# Mutating an antibody Fv against bacterial peptidase C39

An aspartate in a loop of bacterial peptidase C39 stands out at this site, where the starting antibody Fv surrounds it with lysine and tryptophan side chains. All structures and binding outcomes here are computed predictions, and none comes from an experiment.

Target sequence: MKQTCLLAILLCLGWTGHPEAEVIEEVPFFEQQRHQCGAAALATVLAYYDRLVPPDQISQEIYNETLRGALLPDLENYAARLGFKTESGQGTLARLKESVLARKPVIVLIDNGVWLASRPHYIVVFGFNEEGFIAHDGNRPAVLIGYEAFQKRWQKMGAPYLLVYP

Starting Fv: VH: EVQLVQSGAEVKKPGESLKISCKGSGYSSDFKWVGWVRQMPGKGLEWMGMINLRDSETRYSPSFQGQVTISADKSITTAYLQWSSLKASDTAMYYCARLKKIGGYFVLDPWGQGTLVTVSS VL: DIVMTQTPLSSPVTLGQPASISCRSSQSLLFSPNNTLLSWLQQRPGQPPRLLIYKVSDRASGVPDRFSGSGAGTDFTLKISRVEAEDVGVYYCMQTYNEPYTFGGGTKVEIK

Modelled complex:
């Protein structure tokens, strides 16, 4: 018969203190109908605020054929026309964490390319833990991206972010 | 279980004001968005708009913007529909319905029992 | 605004026989894969509307399995496999794809 139960009680109390993950609940995930990650990212944030706007409708207004994607200012202007407040610029990891703590999902543009090929890609960051950010990434929900990898891919794009909120 | 109970029938004259109510039963967490729907006598259903009971954000159908006021009192889980000056053409049944998200998309369930508004000289 | 068109306007049916109601939207209601935002409502005489079906084919709680929905894109159908006396009323399709939300004109089901 052991005092291991006594140690287990102390360890359980210490261990139960580590769910330090901050996750915004009810951020929807949409499988993409098109190759339009920017429109899908904005539709996700708008839907989080109960404004359901189809990604195809957003894409019809802001997709740029030459760039094969959507420009961040066009996403921002679209949201503003719907009456949402917006904030954009060059961000920091701390700024993203601050936004998540304020329960505001944030759109970021990261590099999804390999080696010398740059491939801009919009994702929706809505959580973080000890290891990284939690984001909806294309057709993959709630992906954990480690801080080092995130920062490298984000800085390659100039660390842009877009906040949209009512 | 979850229900919406509306205020009673109203008989009014043109030019009078009116405010009707829609109260949610159960926990306030079961109610976020409540919508209003008009049904004119012998006619179909028309979307009027909706309100978020938690922060009073309102969204109107363009056909009803400026024609009615939608408001809420979140402390009693109640939405309101009001007119500052009724017209005979406002004679209708008015329903409220809860907007609930299933899989991230709105569904209208449940509906209130309706409030008949009659506006006549 | 998305226009919802229902046919027929009236469907008199013998008890125990099937009924079929059509709804057409002026544009696709496909929001995302497998998420087409079309609902069916039932309004019995003297009663408020009641949700029957959402997302084209998903039955709401307490709705009998004689009610089924189908369709895609812009064309949708509500079927009642064997009409019962309690099924008398007006049936509406409704879209929640985009604001303002809109309803079909309704189809009256009655026992002949």
């Amino acid at each position: 018969m052991k005092q291991t139960c006594l140690l287990a009680i102390l360890l359980c109390l210490g261990w139960t203190g580590h769910p330090e993950a901050e996750v915004i609940e009810e951020v929807p995930f949409f499988e993409q109908q098109r190759h339009q990650c920017g429109a899908a990212a904005l539709a996700t944030v708008l839907a989080y605020y109960d404004r359901l706007v189809p990604p195809d409708q957003i894409s019809q207004e802001i997709y740029n054929e030459t760039l094969r994607g959507a420009l961040l200012p066009d996403l921002e202007n679209y949201a503003a026309r719907l009456g949402f407040k917006t904030e954009s610029g060059q961000g920091t990891l701390a700024r993203l964490k601050e936004s998540v703590l304020a329960r505001k999902p944030v759109i970021v543009l990261i590099d999804n390319g390999v080696w010398l090929a740059s491939r801009p890609h919009y994702i929706v960051v809505f959580g973080f833990n000890e290891e990284g950010f939690i984001a909806h990434d294309g057709n993959r929900p709630a992906v954990l991206i480690g801080y080092e990898a995130f920062q490298k891919r984000w800085q390659k794009m100039g660390a842009p972010y877009l906040l949209v909120y009512p | 279980e979850v229900q919406l109970v509306q205020s009673g029938a109203e008989v009014k004259k043109p030019g009078e004001s009116l405010k009707i109510s829609c109260k949610g039963s159960g926990y306030s967490s079961d109610f976020k968005w409540v919508g209003w729907v008009r049904q004119m006598p012998g006619k179909g259903l028309e979307w009027m708009g909706m309100i978020n009971l938690r922060d009073s954000e309102t969204r109107y159908s363009p056909s009803f913007q400026g024609q009615v006021t939608i408001s809420a009192d979140k402390s009693i889980t109640t939405a309101y529909l009001q007119w500052s000056s009724l017209k005979a053409s406002d004679t209708a049944m008015y329903y409220c319905a809860r907007l609930k998200k299933i899989g991230g998309y709105f569904v209208l369930d449940p509906w209130g029992q309706g409030t008949l508004v009659t506006v006549s000289s | 605004d998305i226009v919802m068109t229902q046919t027929p306007l009236s469907s008199p049916v013998t008890l125990g026989q099937p009924a079929s109601i059509s709804c057409r939207s002026s544009q696709s209601l496909l929001f995302s894969p497998n998420n087409t935002l079309l609902s069916w409502l039932q309004q019995r005489p003297g009663q408020p509307p009641r949700l029957l079906i959402y997302k084209v084919s998903d039955r709401a709680s307490g709705v009998p399995d004689r009610f089924s929905g189908s369709g895609a894109g812009t064309d949708f159908t509500l079927k009642i496999s064997r009409v019962e006396a309690e099924d008398v009323g007006v049936y509406y399709c409704m879209q929640t794809y985009n604001e303002p939300y809109t309803f079909g004109g309704g189809t009256k089901v009655e026992i002949k």

HC and LC mark the binder's heavy and light chains, each numbered sequentially, and residues without a chain label belong to the target.

At the start, HC K32 and HC K101 form salt bridges with that aspartate, D50, and HC W33 hydrogen-bonds to it. LC E99 pairs with R51, while aromatic residues from both chains cover a hydrophobic patch made of F30 and L52 through P55. Each step mutates the parent, the best design so far.

## Step 1: LC S32R and LC Y97L

LC S32 in CDR-L1 only grazes F30, while LC Y97 in CDR-L3 rests against P54. Changing them to arginine and leucine is predicted to impair binding, so the parent stays. The variant has no reliable pose, but losing the ring against P54 is a plausible cost, since aromatics suit proline surfaces.

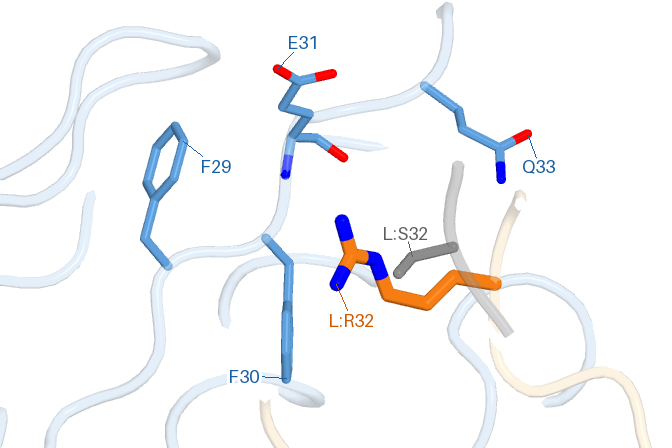
LC S32R near target F29, F30, E31 and Q33, with the old side chain gray, the new one orange and target residues blue. In every panel, a dashed line is a polar contact in that particular model; only those that persist from model to model count as bonds in the text.

## Step 2: HC R59W and LC L30P

Tryptophan replaces HC R59 in CDR-H2, which hydrogen-bonds to the backbone of Y49 and D50 and lies against R51 despite their like charges. Proline replaces LC L30, which has no stable target contact. The pair underperforms in silico and is dropped. Its placement is uncertain, though lost backbone bonds may outweigh any relief from repulsion, or proline may distort CDR-L1.

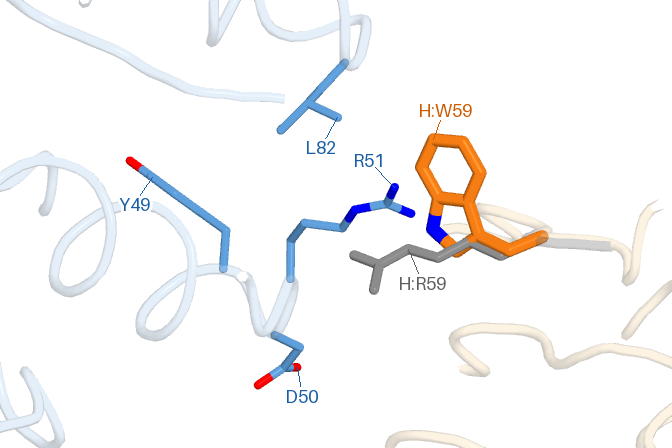
HC R59W, overlaid on the parent's pose, near target Y49, D50 and R51.

## Step 3: HC K32R, HC L53P and HC F106L

HC K32 in CDR-H1 pairs with D50, HC L53 in CDR-H2 makes no lasting contact, and HC F106 in CDR-H3 leans on D50 and L52. The parent outperforms this triple mutant in silico and is retained. Without a dependable pose, an altered salt bridge, a stiffened loop and a missing ring all remain possible causes.

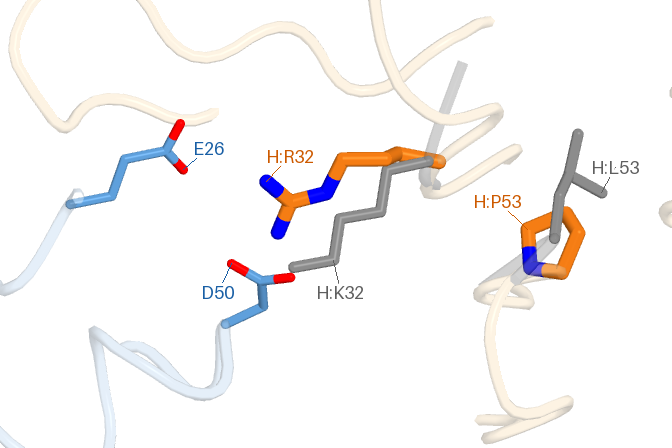
HC K32R and HC L53P, overlaid on the parent's pose, with target E26 and D50.

## Step 4: HC W33K, HC F106H and LC F31V

HC W33 and HC F106 both touch D50, and LC F31 spans the hydrophobic patch. Together, their replacements are predicted to impair binding, and none is kept. No clear binding mode emerges. Smaller or more polar side chains probably cover this surface less well than the large rings do.

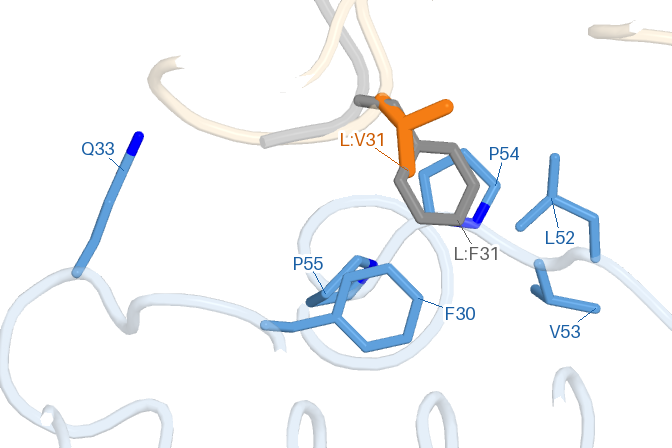
LC F31V beside target F30 and L52 through P55.

## Step 5: HC S29G and LC P33I

HC S29 in CDR-H1 has no consistent target partner, and LC P33 in CDR-L1 just brushes E31 and Q33. With glycine and isoleucine in their places, the design outperforms the parent in silico and succeeds it. LC I33 now sits against E31, and neighbouring LC S32 settles onto F30. Removing proline may let CDR-L1 fit more closely, although the glycine could also contribute.

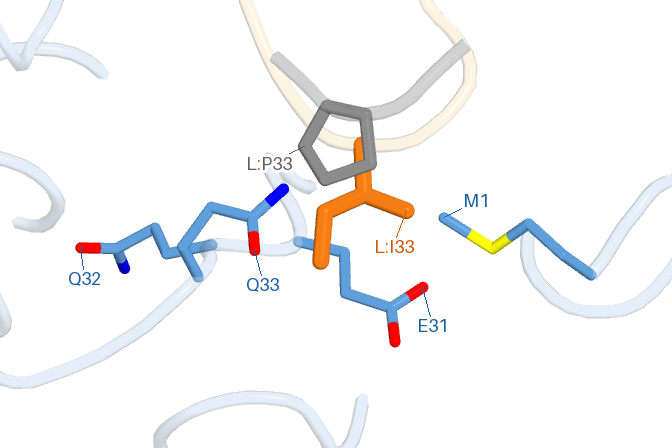
LC P33I beside target E31, Q32 and Q33.

## Step 6: HC F106L and LC I33P

Leucine replaces the HC F106 ring next to D50 and L52, and LC I33, which touches E31, reverts to proline. This is predicted to impair binding severely, and the parent stands. The variant cannot be placed with confidence, perhaps because CDR-H3 and CDR-L1 loosen their hold together.

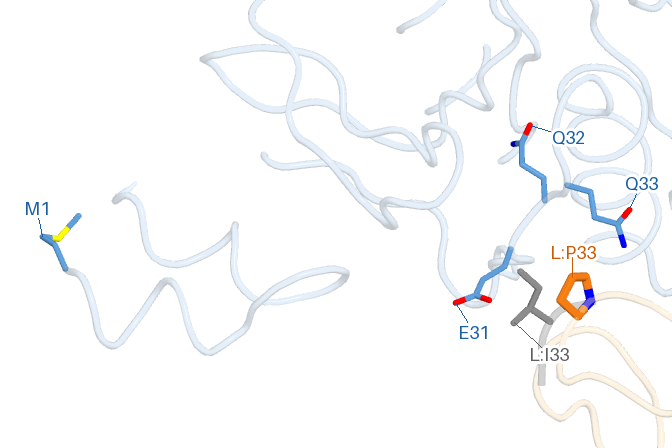
LC I33P with target E31, Q32 and Q33.

## Step 7: HC V34I, LC L30E and LC N98T

Of these positions, only LC N98 in CDR-L3 steadily engages the target, through a hydrogen bond to Q57. The mutations are predicted to improve binding, and all three carry forward. LC T98 keeps the Q57 bond and also meets P54, as suits a side chain with both a hydroxyl and a methyl group. That may explain the gain, but HC I34 and LC E30, still without stable contacts, could act indirectly.

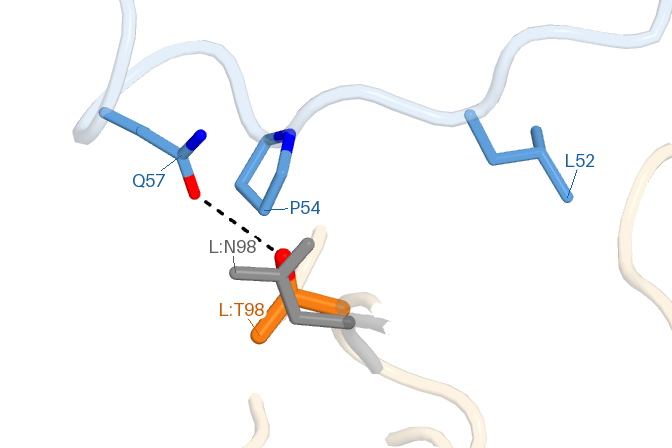
LC N98T near target L52, P54 and Q57.

## Step 8: HC R59F and HC G104S

In this parent, HC R59 bonds to the D50 backbone and lies along R51, while HC G104 in CDR-H3 skims L52. The variant underperforms by a wide margin in silico and is discarded.

HC F59 has no stable contact, and HC S104 only brushes P28, F29 and F30. HC E57 gains a salt bridge with R51, but HC Y105 leaves F30 and LC T98 leaves P54. Phenylalanine cannot supply arginine's hydrogen bond, and serine may shift CDR-H3, so either could be responsible.

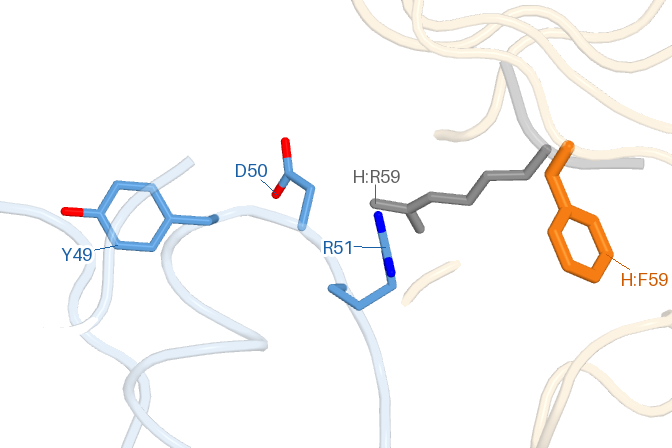
HC R59F beside target Y49, D50 and R51.

## Step 9: HC W33K and LC T98W

Lysine replaces HC W33, a hydrogen-bond partner of D50, and tryptophan replaces LC T98 at P54 and Q57. The combination is predicted to impair binding greatly, leaving the parent in place.

HC K33 bonds only to the backbone of D50, LC W98 lies across V53, P54 and Q57, and HC K101 gains a bond to the Y48 backbone. Meanwhile, D50 loses its salt bridge with HC K32 and its backbone bond with HC R59. The HC W33 ring may organize this cluster in a way that another positive charge cannot.

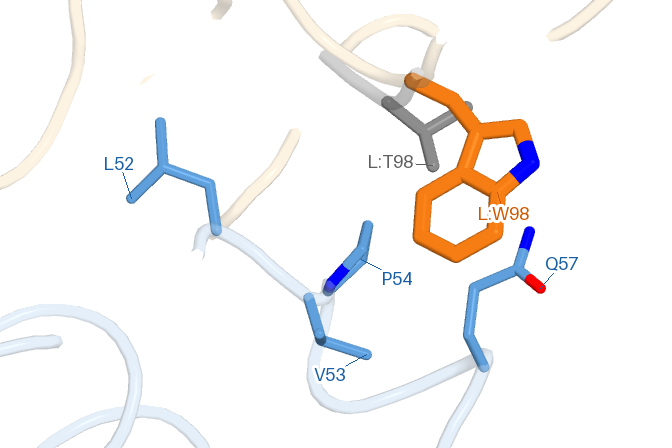
LC T98W near target V53, P54 and Q57.

## Step 10: HC R59K, LC S32F and LC I33K

HC R59 holds the D50 backbone, and LC S32 touches F30. LC I33 now contacts E31 and Q32, and its backbone hydrogen-bonds to that of E31. In silico, the mutant underperforms badly and is set aside. No trustworthy pose shows why. Lysine may lack arginine's reach, or the CDR-L1 mutations may disrupt a close fit.

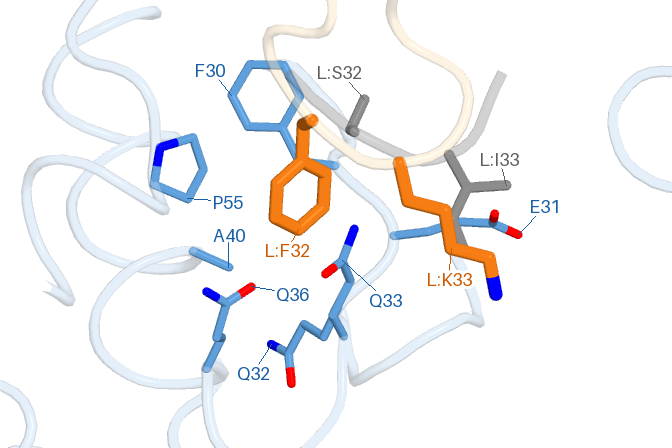
LC S32F and LC I33K near target F30, E31, Q32 and Q33.

## Step 11: LC I33P and LC T98N

Both positions revert to their starting residues, LC I33 from beside E31 and Q32, and LC T98 from beside P54 and Q57. The parent far outperforms this variant in silico and remains. LC P33 makes no sustained contact, LC N98 only skims L52, P54 and Q57, and HC F106 loses L52. Proline has no backbone NH to donate, which may help explain the missing bond to E31.

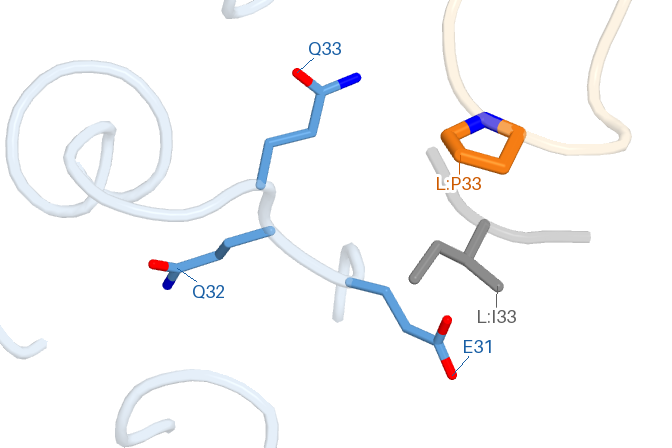
LC I33P next to target E31, Q32 and Q33.

## Step 12: LC I33L and LC Y97F

LC I33, against E31 and Q32, becomes its isomer, and LC Y97, against P54, sheds its hydroxyl. These mutations are predicted to impair binding and are not adopted.

LC F97 still meets P54, and LC L33 touches E31 but lacks the backbone bond and the Q32 contact. Packing also lapses between HC R59 and R51, HC F106 and L52, and LC S32 and F30. Isoleucine's branching near the backbone may help set the loop's shape, though the hydroxyl could matter too.

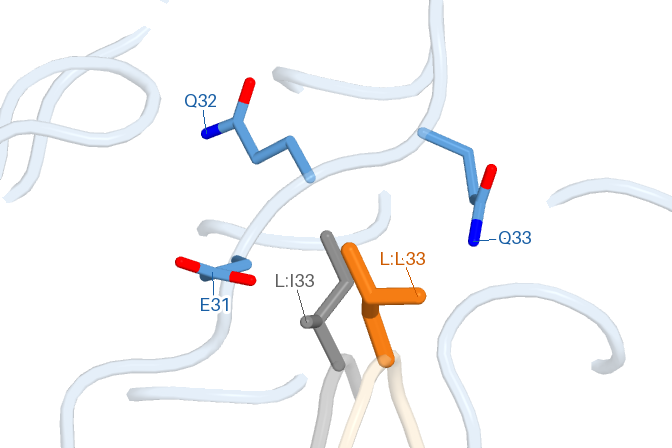
LC I33L beside target E31, Q32 and Q33.

## Step 13: HC F106L and LC I33P

The mutations of step 6 recur on the current parent, where HC F106 touches D50 and L52 and LC I33 engages E31 and Q32. The variant again underperforms heavily in silico and is dropped. Its pose is unresolved, and the step 7 mutations apparently cannot compensate for this pair.

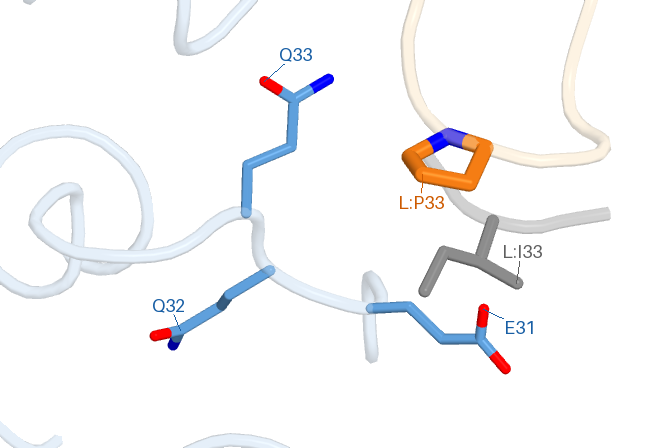
LC I33P alongside target E31, Q32 and Q33.

## Step 14: HC G104Y, LC F31P and LC T98L

HC G104 lightly touches L52, LC F31 covers the hydrophobic patch, and LC T98 contacts P54 and Q57. Mutating all three is predicted to impair binding sharply, so the parent continues. No convincing pose results. Losing the broad LC F31 contact is a likely cause, although tyrosine could also crowd CDR-H3.

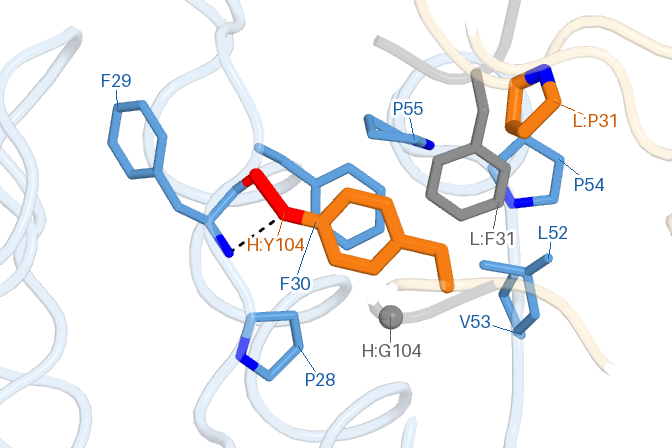
LC F31P and HC G104Y near target P28 through F30 and L52 through P55.

## Step 15: HC Y105F and LC P100N

HC Y105 in CDR-H3 rests on F30, and LC P100 in CDR-L3 has no regular target contact. This variant outperforms the parent in silico, and both mutations are kept.

HC F105 reaches L52 as well as F30. LC E99 regains the R51 salt bridge seen at the start, while LC T98 loses P54 and Q57. A ring without a hydroxyl may suit the hydrophobic patch better, and removing proline may rearrange CDR-L3.

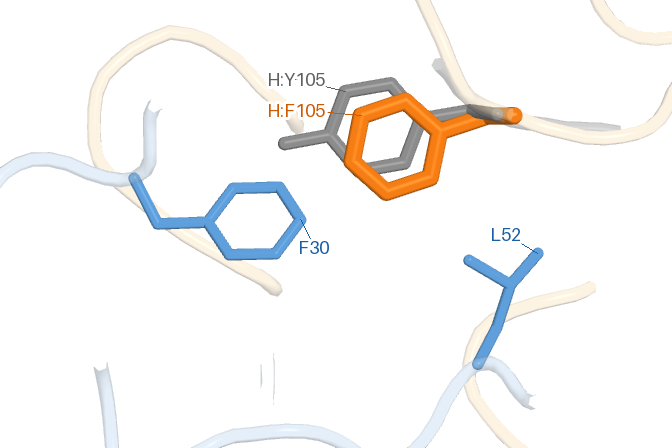
HC Y105F with target F30 and L52.

## The resulting design

The step 15 design is the best overall, carrying HC S29G, HC V34I, HC Y105F, LC L30E, LC P33I, LC N98T and LC P100N. It far outperforms the start in silico, and its interface is modelled with moderate confidence.

Final Fv: VH: EVQLVQSGAEVKKPGESLKISCKGSGYSGDFKWIGWVRQMPGKGLEWMGMINLRDSETRYSPSFQGQVTISADKSITTAYLQWSSLKASDTAMYYCARLKKIGGFFVLDPWGQGTLVTVSS VL: DIVMTQTPLSSPVTLGQPASISCRSSQSLEFSINNTLLSWLQQRPGQPPRLLIYKVSDRASGVPDRFSGSGAGTDFTLKISRVEAEDVGVYYCMQTYTENYTFGGGTKVEIK

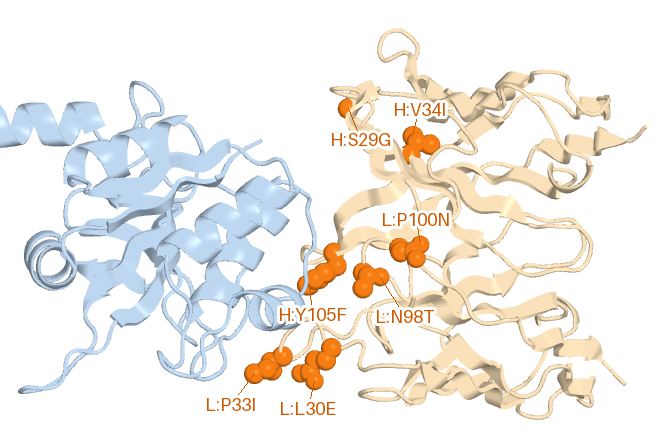
The whole final complex, with the target pale blue, the binder pale orange and side chains that differ from the start as orange spheres.

## What this target wants

Every step combines mutations, so preferences at single positions are inferences. Around D50, the predictions favor lysines at HC 32 and HC 101, tryptophan at HC 33 and a backbone-binding arginine at HC 59. Glutamates at HC 57 and LC 99 complement the adjacent R51.

On the hydrophobic patch, they favor phenylalanines at HC 105, HC 106 and LC 31, with tyrosine at LC 97. Isoleucine at LC 33 suits the edge by E31, whereas the hydrogen bond to Q57 appears dispensable.

The predictions argue against replacing the interface aromatics with smaller or charged residues, putting a ring at HC 59, enlarging HC G104 or LC S32, and returning proline to LC 33.